The target was a PapB/FocB family fimbrial expression transcriptional regulator from Escherichia coli.

Target sequence: MKRFWSTYVSSSSVILPGKMDKELFHKLIGISGIHSQKVVQALEDYCVNGYDRKQPCDRNNVSYSYFSVSLKKLQLLNKSVIDITSYYMRFLTSSAED

Starting minibinder: NVDTSGFTPKELAIYNIRLGIRHLKRRLAFFQRLRARRPSPEAEMMVKLHELMIAVLKVYLRQVQNA

Predicted starting complex, target first:
């Protein structure tokens, strides 16, 4: 894979608190199968708004264990989407080089 | 056939990300037409996946432009 954007782009697949783009988050939720609005709001509070793990769960009345399972699902899905996106980018850009 | 030989690393990153978005938009249009003609869960997933990949690249583009 071409790495020429890696100097400028945080390409980590790990979802850090507050670091996920809101539009991207909701699109990811849309393919995740996560339907509970309480869980979705807790995940948004963590991924997009930057609260620690305890506050989103307490505010939304979501068990810590269910939150952790849901966050792990979202992290794995996010990694897969990034990997697929990078795969397409590799073929689009590497065909012009040796 | 754009000549990129004079591009800085940042300019090349922007160019390639924009090229990727254009490619994915063509694929999205294909799957949107497929979904319209033959609705299915598989066609819907392909549309949503391509919208998501475009969203990822738009985030990367913003990061490069702001670097």
């Amino acid at each position: 894979m071409k790495r020429f954007w890696s100097t400028y782009v945080s390409s980590s697949s790990v979802i850090l608190p507050g670091k996920m783009d809101k539009e991207l988050f909701h699109k990811l939720i849309g393919i995740s199968g996560i339907h509970s609005q309480k869980v979705v709001q807790a995940l948004e509070d963590y991924c997009v708004n930057g609260y620690d793990r305890k506050q989103p769960c307490d505010r939304n009345n979501v068990s810590y264990s269910y939150f952790s399972v849901s966050l792990k699902k979202l992290q794995l899905l996010n990694k897969s989407v990034i990997d697929i996106t990078s795969y397409y980018m590799r073929f689009l850009t590497s065909s012009a080089e040796d | 056939n754009v000549d990129t030989s004079g591009f800085t690393p940042k300019e090349l990153a922007i160019y390639n990300i924009r090229l990727g978005i254009r490619h994915l938009k063509r694929r999205l249009a294909f799957f949107q037409r497929l979904r319209a003609r033959r609705p299915s869960p598989e066609a819907e997933m392909m549309v949503k996946l391509h919208e998501l990949m475009i969203a990822v690249l738009k985030v990367y583009l913003r990061q490069v432009q702001n670097a």

Every structure and every change in binding described here was computed, not measured.

The first candidate carried L57Y, in the binder's second helix, where the leucine had rested against target T85 and M89. It was a far poorer predicted binder than the starting design. No reliable pose emerged, so we can only suspect that the ring fitted that spot badly.

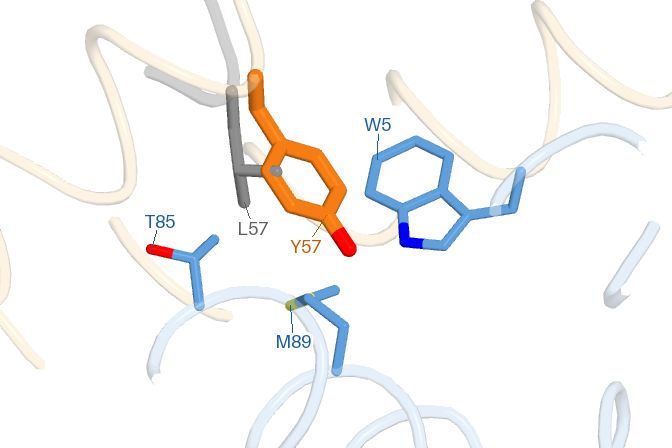
L57Y beside target W5, T85 and M89, with the old side chain gray, the new one orange and target residues blue. Throughout, dashed lines are the polar contacts of just the one model drawn; a bond that most other predictions lack is treated as absent in the text.

Next came L52Q/L57A, which replaced that same leucine and another on the second helix, lying against target K27, L28, I31 and V81. This candidate was far inferior by the score and could not be placed with confidence. Stripping two hydrophobic side chains at once may have cost too much packing.

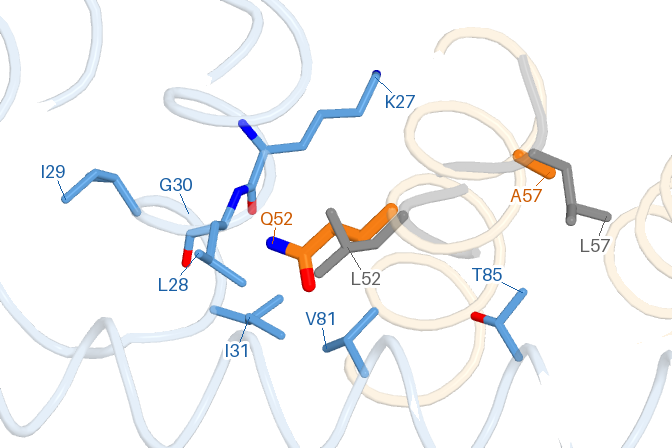
L52Q/L57A laid onto the earlier pose, near target K27, L28, I31, V81 and T85.

L52A alone shortened the leucine facing target K27, L28, I31 and V81. It was predicted to stabilize the complex, and this candidate became the incumbent, the design to beat. The alanine only grazed the target, but its neighbors shifted: binder E51 gained target K27, A55 moved from K27 to L24, and V56 reached I82, while K48 lost I31. A small side chain probably let the helix settle more comfortably.

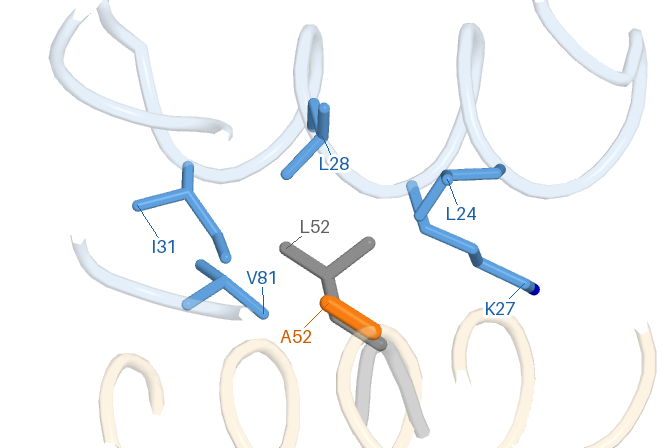
L52A among target L24, K27, L28, I31 and V81.

With A52 carried forward, M53T/L57W altered a methionine touching target I84, T85 and Y88 and a leucine touching target W5, T85 and M89. Predicted binding was far poorer, with no trustworthy pose. Lost packing at 53 or excess bulk at 57 could have been responsible.

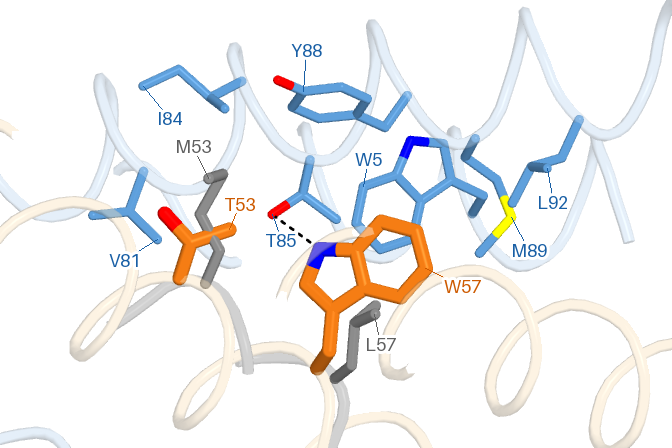
M53T/L57W with target W5, I84, T85, Y88 and M89.

N16Y/R27Y took us to the first helix, where N16 touched target T93 and R27 lay against target Y88, hydrogen-bonding to it. The candidate was level with the incumbent by the score. Binder Y16 added target F4 and A96, while Y27 stayed on Y88 without the hydrogen bond, so gains and losses may have canceled.

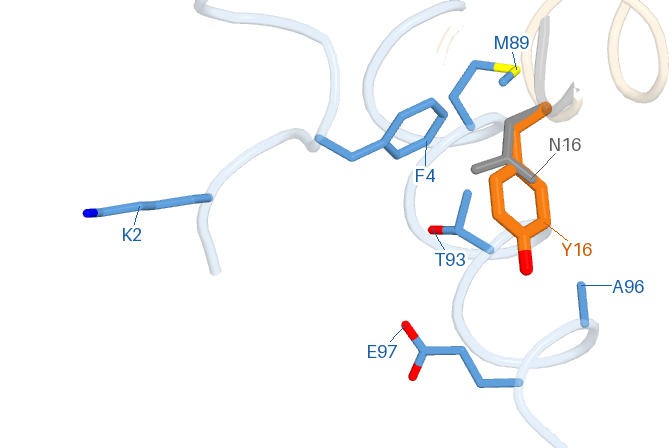
N16Y near target F4, T93 and A96.

A67Q changed the binder's terminal residue, which had no consistent partner in the incumbent. Predicted binding stayed about the same. The glutamine hydrogen-bonded to target Y8, but a bond from a presumably mobile chain end may have been worth little.

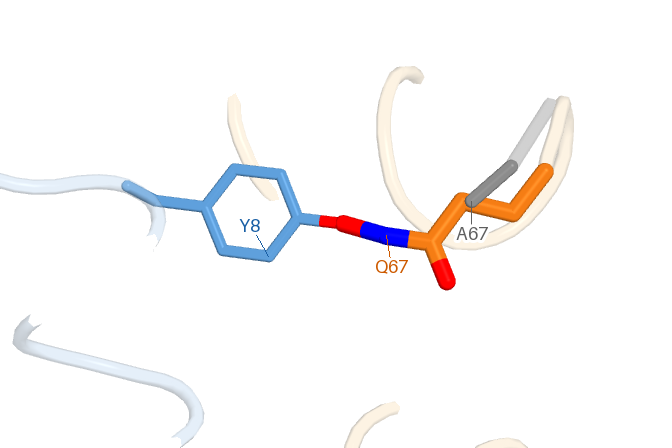
A67Q beside target Y8.

L49V trimmed a second-helix leucine that only brushed target I31, V81 and I84. It was predicted neither to stabilize nor to destabilize the complex. The valine still grazed I31, and binder A52 closed on V81, suggesting that the leucine had contributed little.

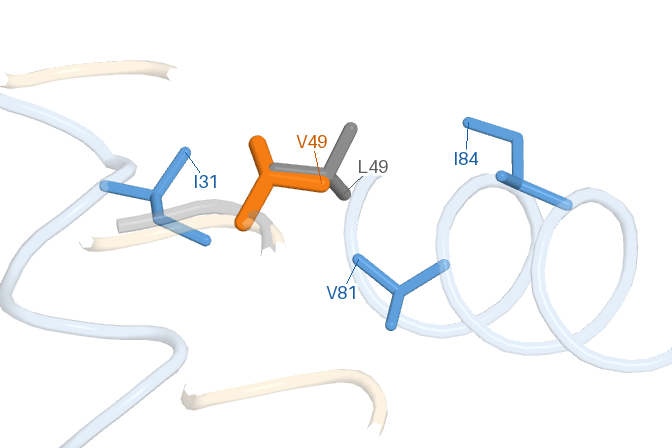
L49V with target I31, V81 and I84.

A13M lengthened a first-helix residue sitting against target F4. The result was a comparable predicted binder. Methionine reached target Y8 as well as F4, and the contacts did not explain why that brought no benefit.

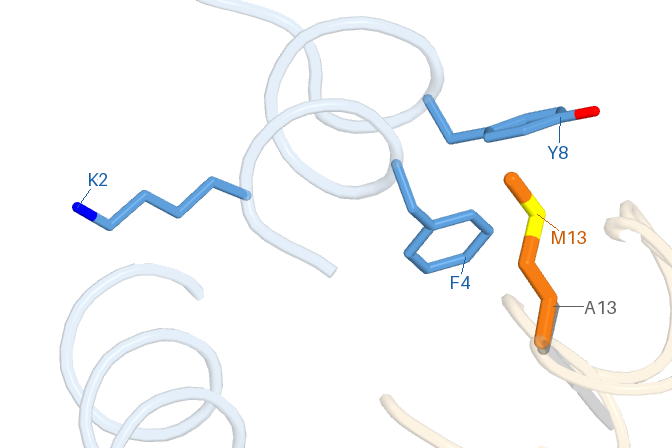
A13M near target F4 and Y8.

V64Q put a polar side chain near the end of the second helix, where valine also touched target F4. By the score, little changed. Glutamine kept that contact, and binder I17 gained target W5, so the site seemed tolerant.

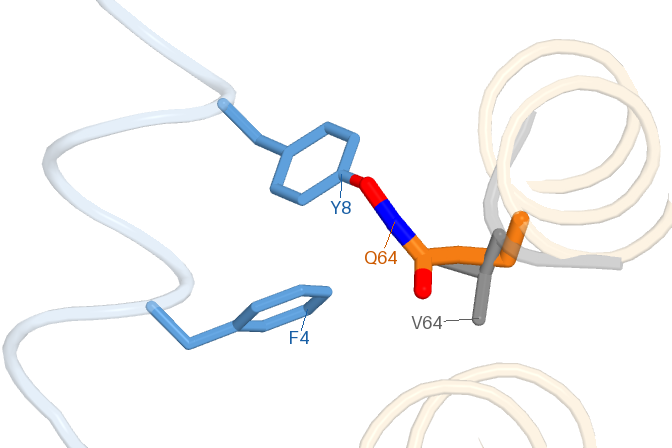
V64Q with target F4 and Y8.

N16D/R27K returned to the residues facing target T93 and Y88. This candidate roughly matched the incumbent in predicted binding. Binder D16 formed a salt bridge with target R3, but K27 lost the hydrogen bond to Y88 and scarcely reached it. Either the effects offset each other or neither mattered much.

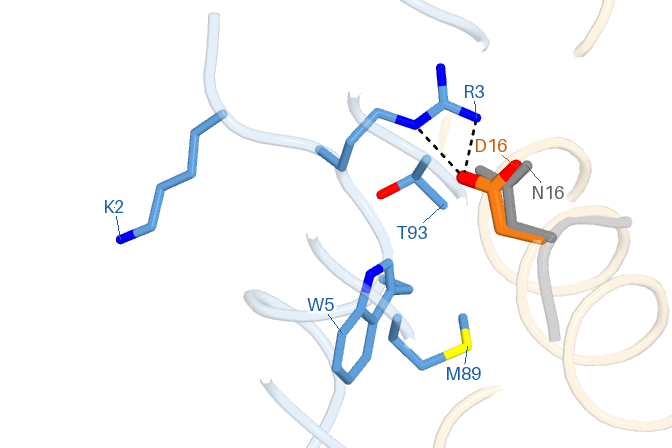
N16D near target R3, W5 and T93.

V59R replaced a second-helix valine that leaned on D21, in a target loop. It was predicted to destabilize the complex severely, and no dependable pose remained. An arginine beside an aspartate might suggest a salt bridge, but perhaps there was room only for a compact side chain.

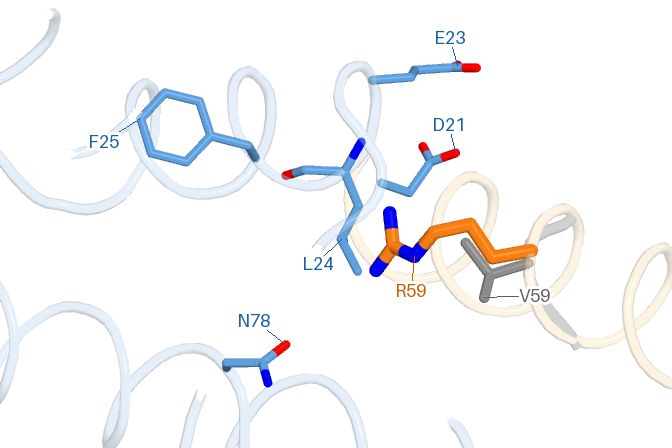
V59R laid onto the earlier pose, near target D21, E23 and L24.

M53W/Y60V enlarged the methionine on target I84, T85 and Y88 and shrank a second-helix tyrosine on target W5. The pair proved far inferior by the score, and its placement was uncertain. Crowding at 53 and loss of the ring at 60 were both plausible causes.

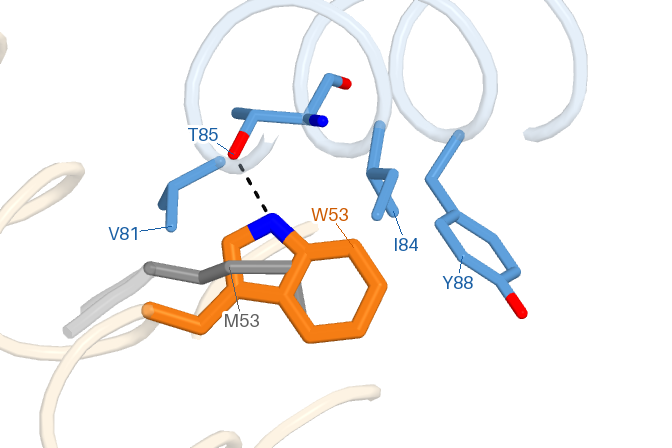
M53W with target V81, I84, T85 and Y88.

L24Y/M53Y put a tyrosine on each helix, replacing two residues that shared target Y88. It was a much poorer predicted binder, again without a credible pose. The rings may have crowded Y88, although position 53 was never mutated alone and could not be singled out.

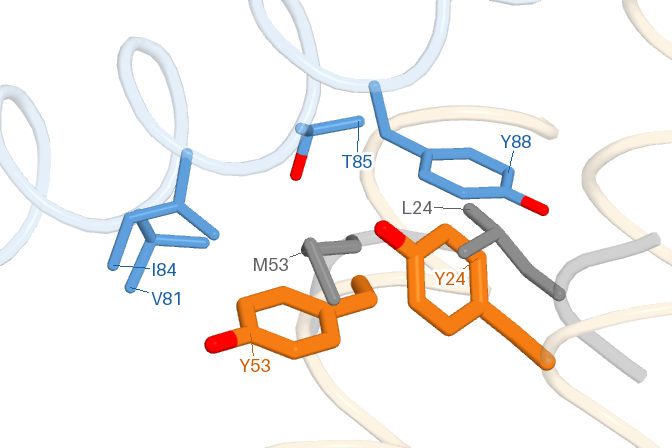
L24Y/M53Y with target V81, I84, T85 and Y88.

N16E/Y60W changed the asparagine on target T93 and the tyrosine on target W5. This candidate was superior by the score and became the incumbent. Binder W60 nestled among target W5, Y8, V9, I82, T85 and S86 and hydrogen-bonded to S12. Binder E16 kept T93, adding a salt bridge to target R3 and a hydrogen bond to W5. The larger ring probably filled a hollow between target helices while the acid complemented R3, but neither mutation was tested separately.

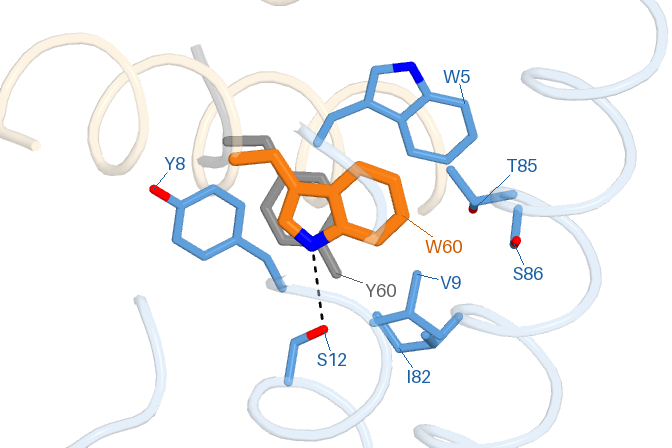
Y60W among target W5, Y8, V9, S12, I82, T85 and S86.

On that new background, H23R/L57Y replaced a first-helix histidine on target L92 and the leucine on target T85 and M89. It was a poorer predicted binder. Both new residues kept those partners, and Y57 even hydrogen-bonded to the M89 backbone, though binder L19 lost L92. Given its earlier showing alone, the tyrosine was the likelier cause.

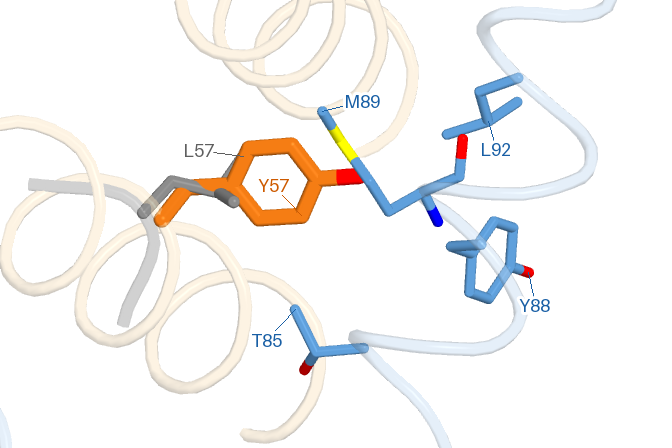
L57Y with target T85, Y88, M89 and L92.

E51Q/V56L, on the second helix, neutralized a glutamate salt-bridged to target K27 and enlarged a valine touching target L24, I82 and T85. The predicted stability of the complex hardly moved. Binder L56 added target V81, but Q51 touched K27 without the salt bridge, and binder E16 lost its bonds to R3 and W5. Extra packing may have balanced the polar losses.

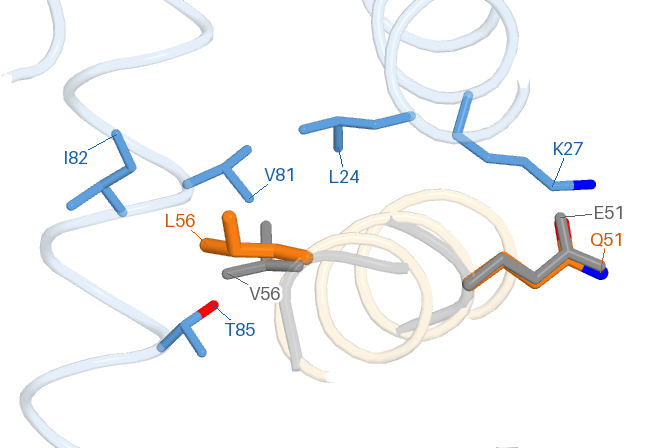
E51Q/V56L with target L24, K27, V81, I82 and T85.

A55M extended a second-helix alanine lying against target E23 and L24. It was neither superior nor inferior by the score. Methionine had the same partners, so its added length probably found little to bury.

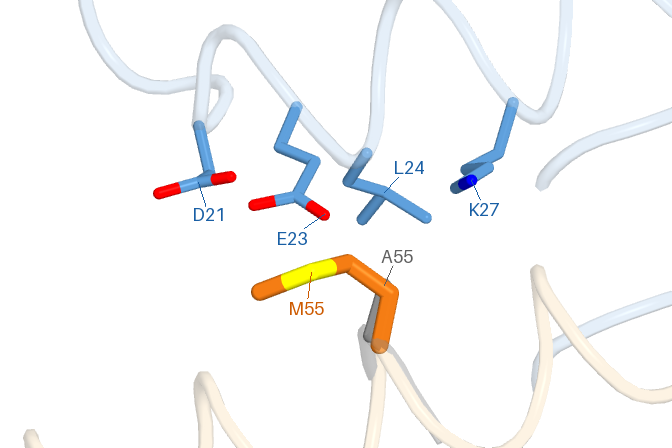
A55M near target D21, E23, L24 and K27.

The best design overall therefore carried N16E/L52A/Y60W. It was a far better predicted binder than the start, with a confidently modelled interface.

Final sequence: NVDTSGFTPKELAIYEIRLGIRHLKRRLAFFQRLRARRPSPEAEMMVKLHEAMIAVLKVWLRQVQNA

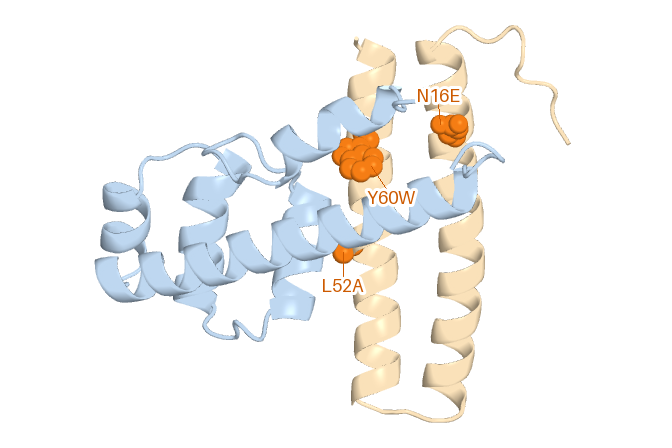
The final complex, with the target pale blue, the binder pale orange and the side chains of N16E/L52A/Y60W as orange spheres.

So what did this target want from a binder? The predictions favored a largely hydrophobic second helix, with binder M53, V56 and L57 covering target L24, I82, I84, T85, Y88 and M89. Size mattered in both directions: alanine was preferred to leucine at 52, whereas tryptophan at 60, introduced together with glutamate at 16, spanned two target helices. Around that core, binder E16, E51 and R62 met opposite charges on target R3, K27 and D21, though the bridges from the two glutamates were lost in one candidate at no net predicted cost.

The predictions disfavored tyrosine at 57, arginine at 59, and every pair of mutations that replaced M53 or L57. They were largely indifferent to the mutations tried at binder positions 13, 49, 55, 64 and 67, where an added contact did not by itself make a better predicted binder.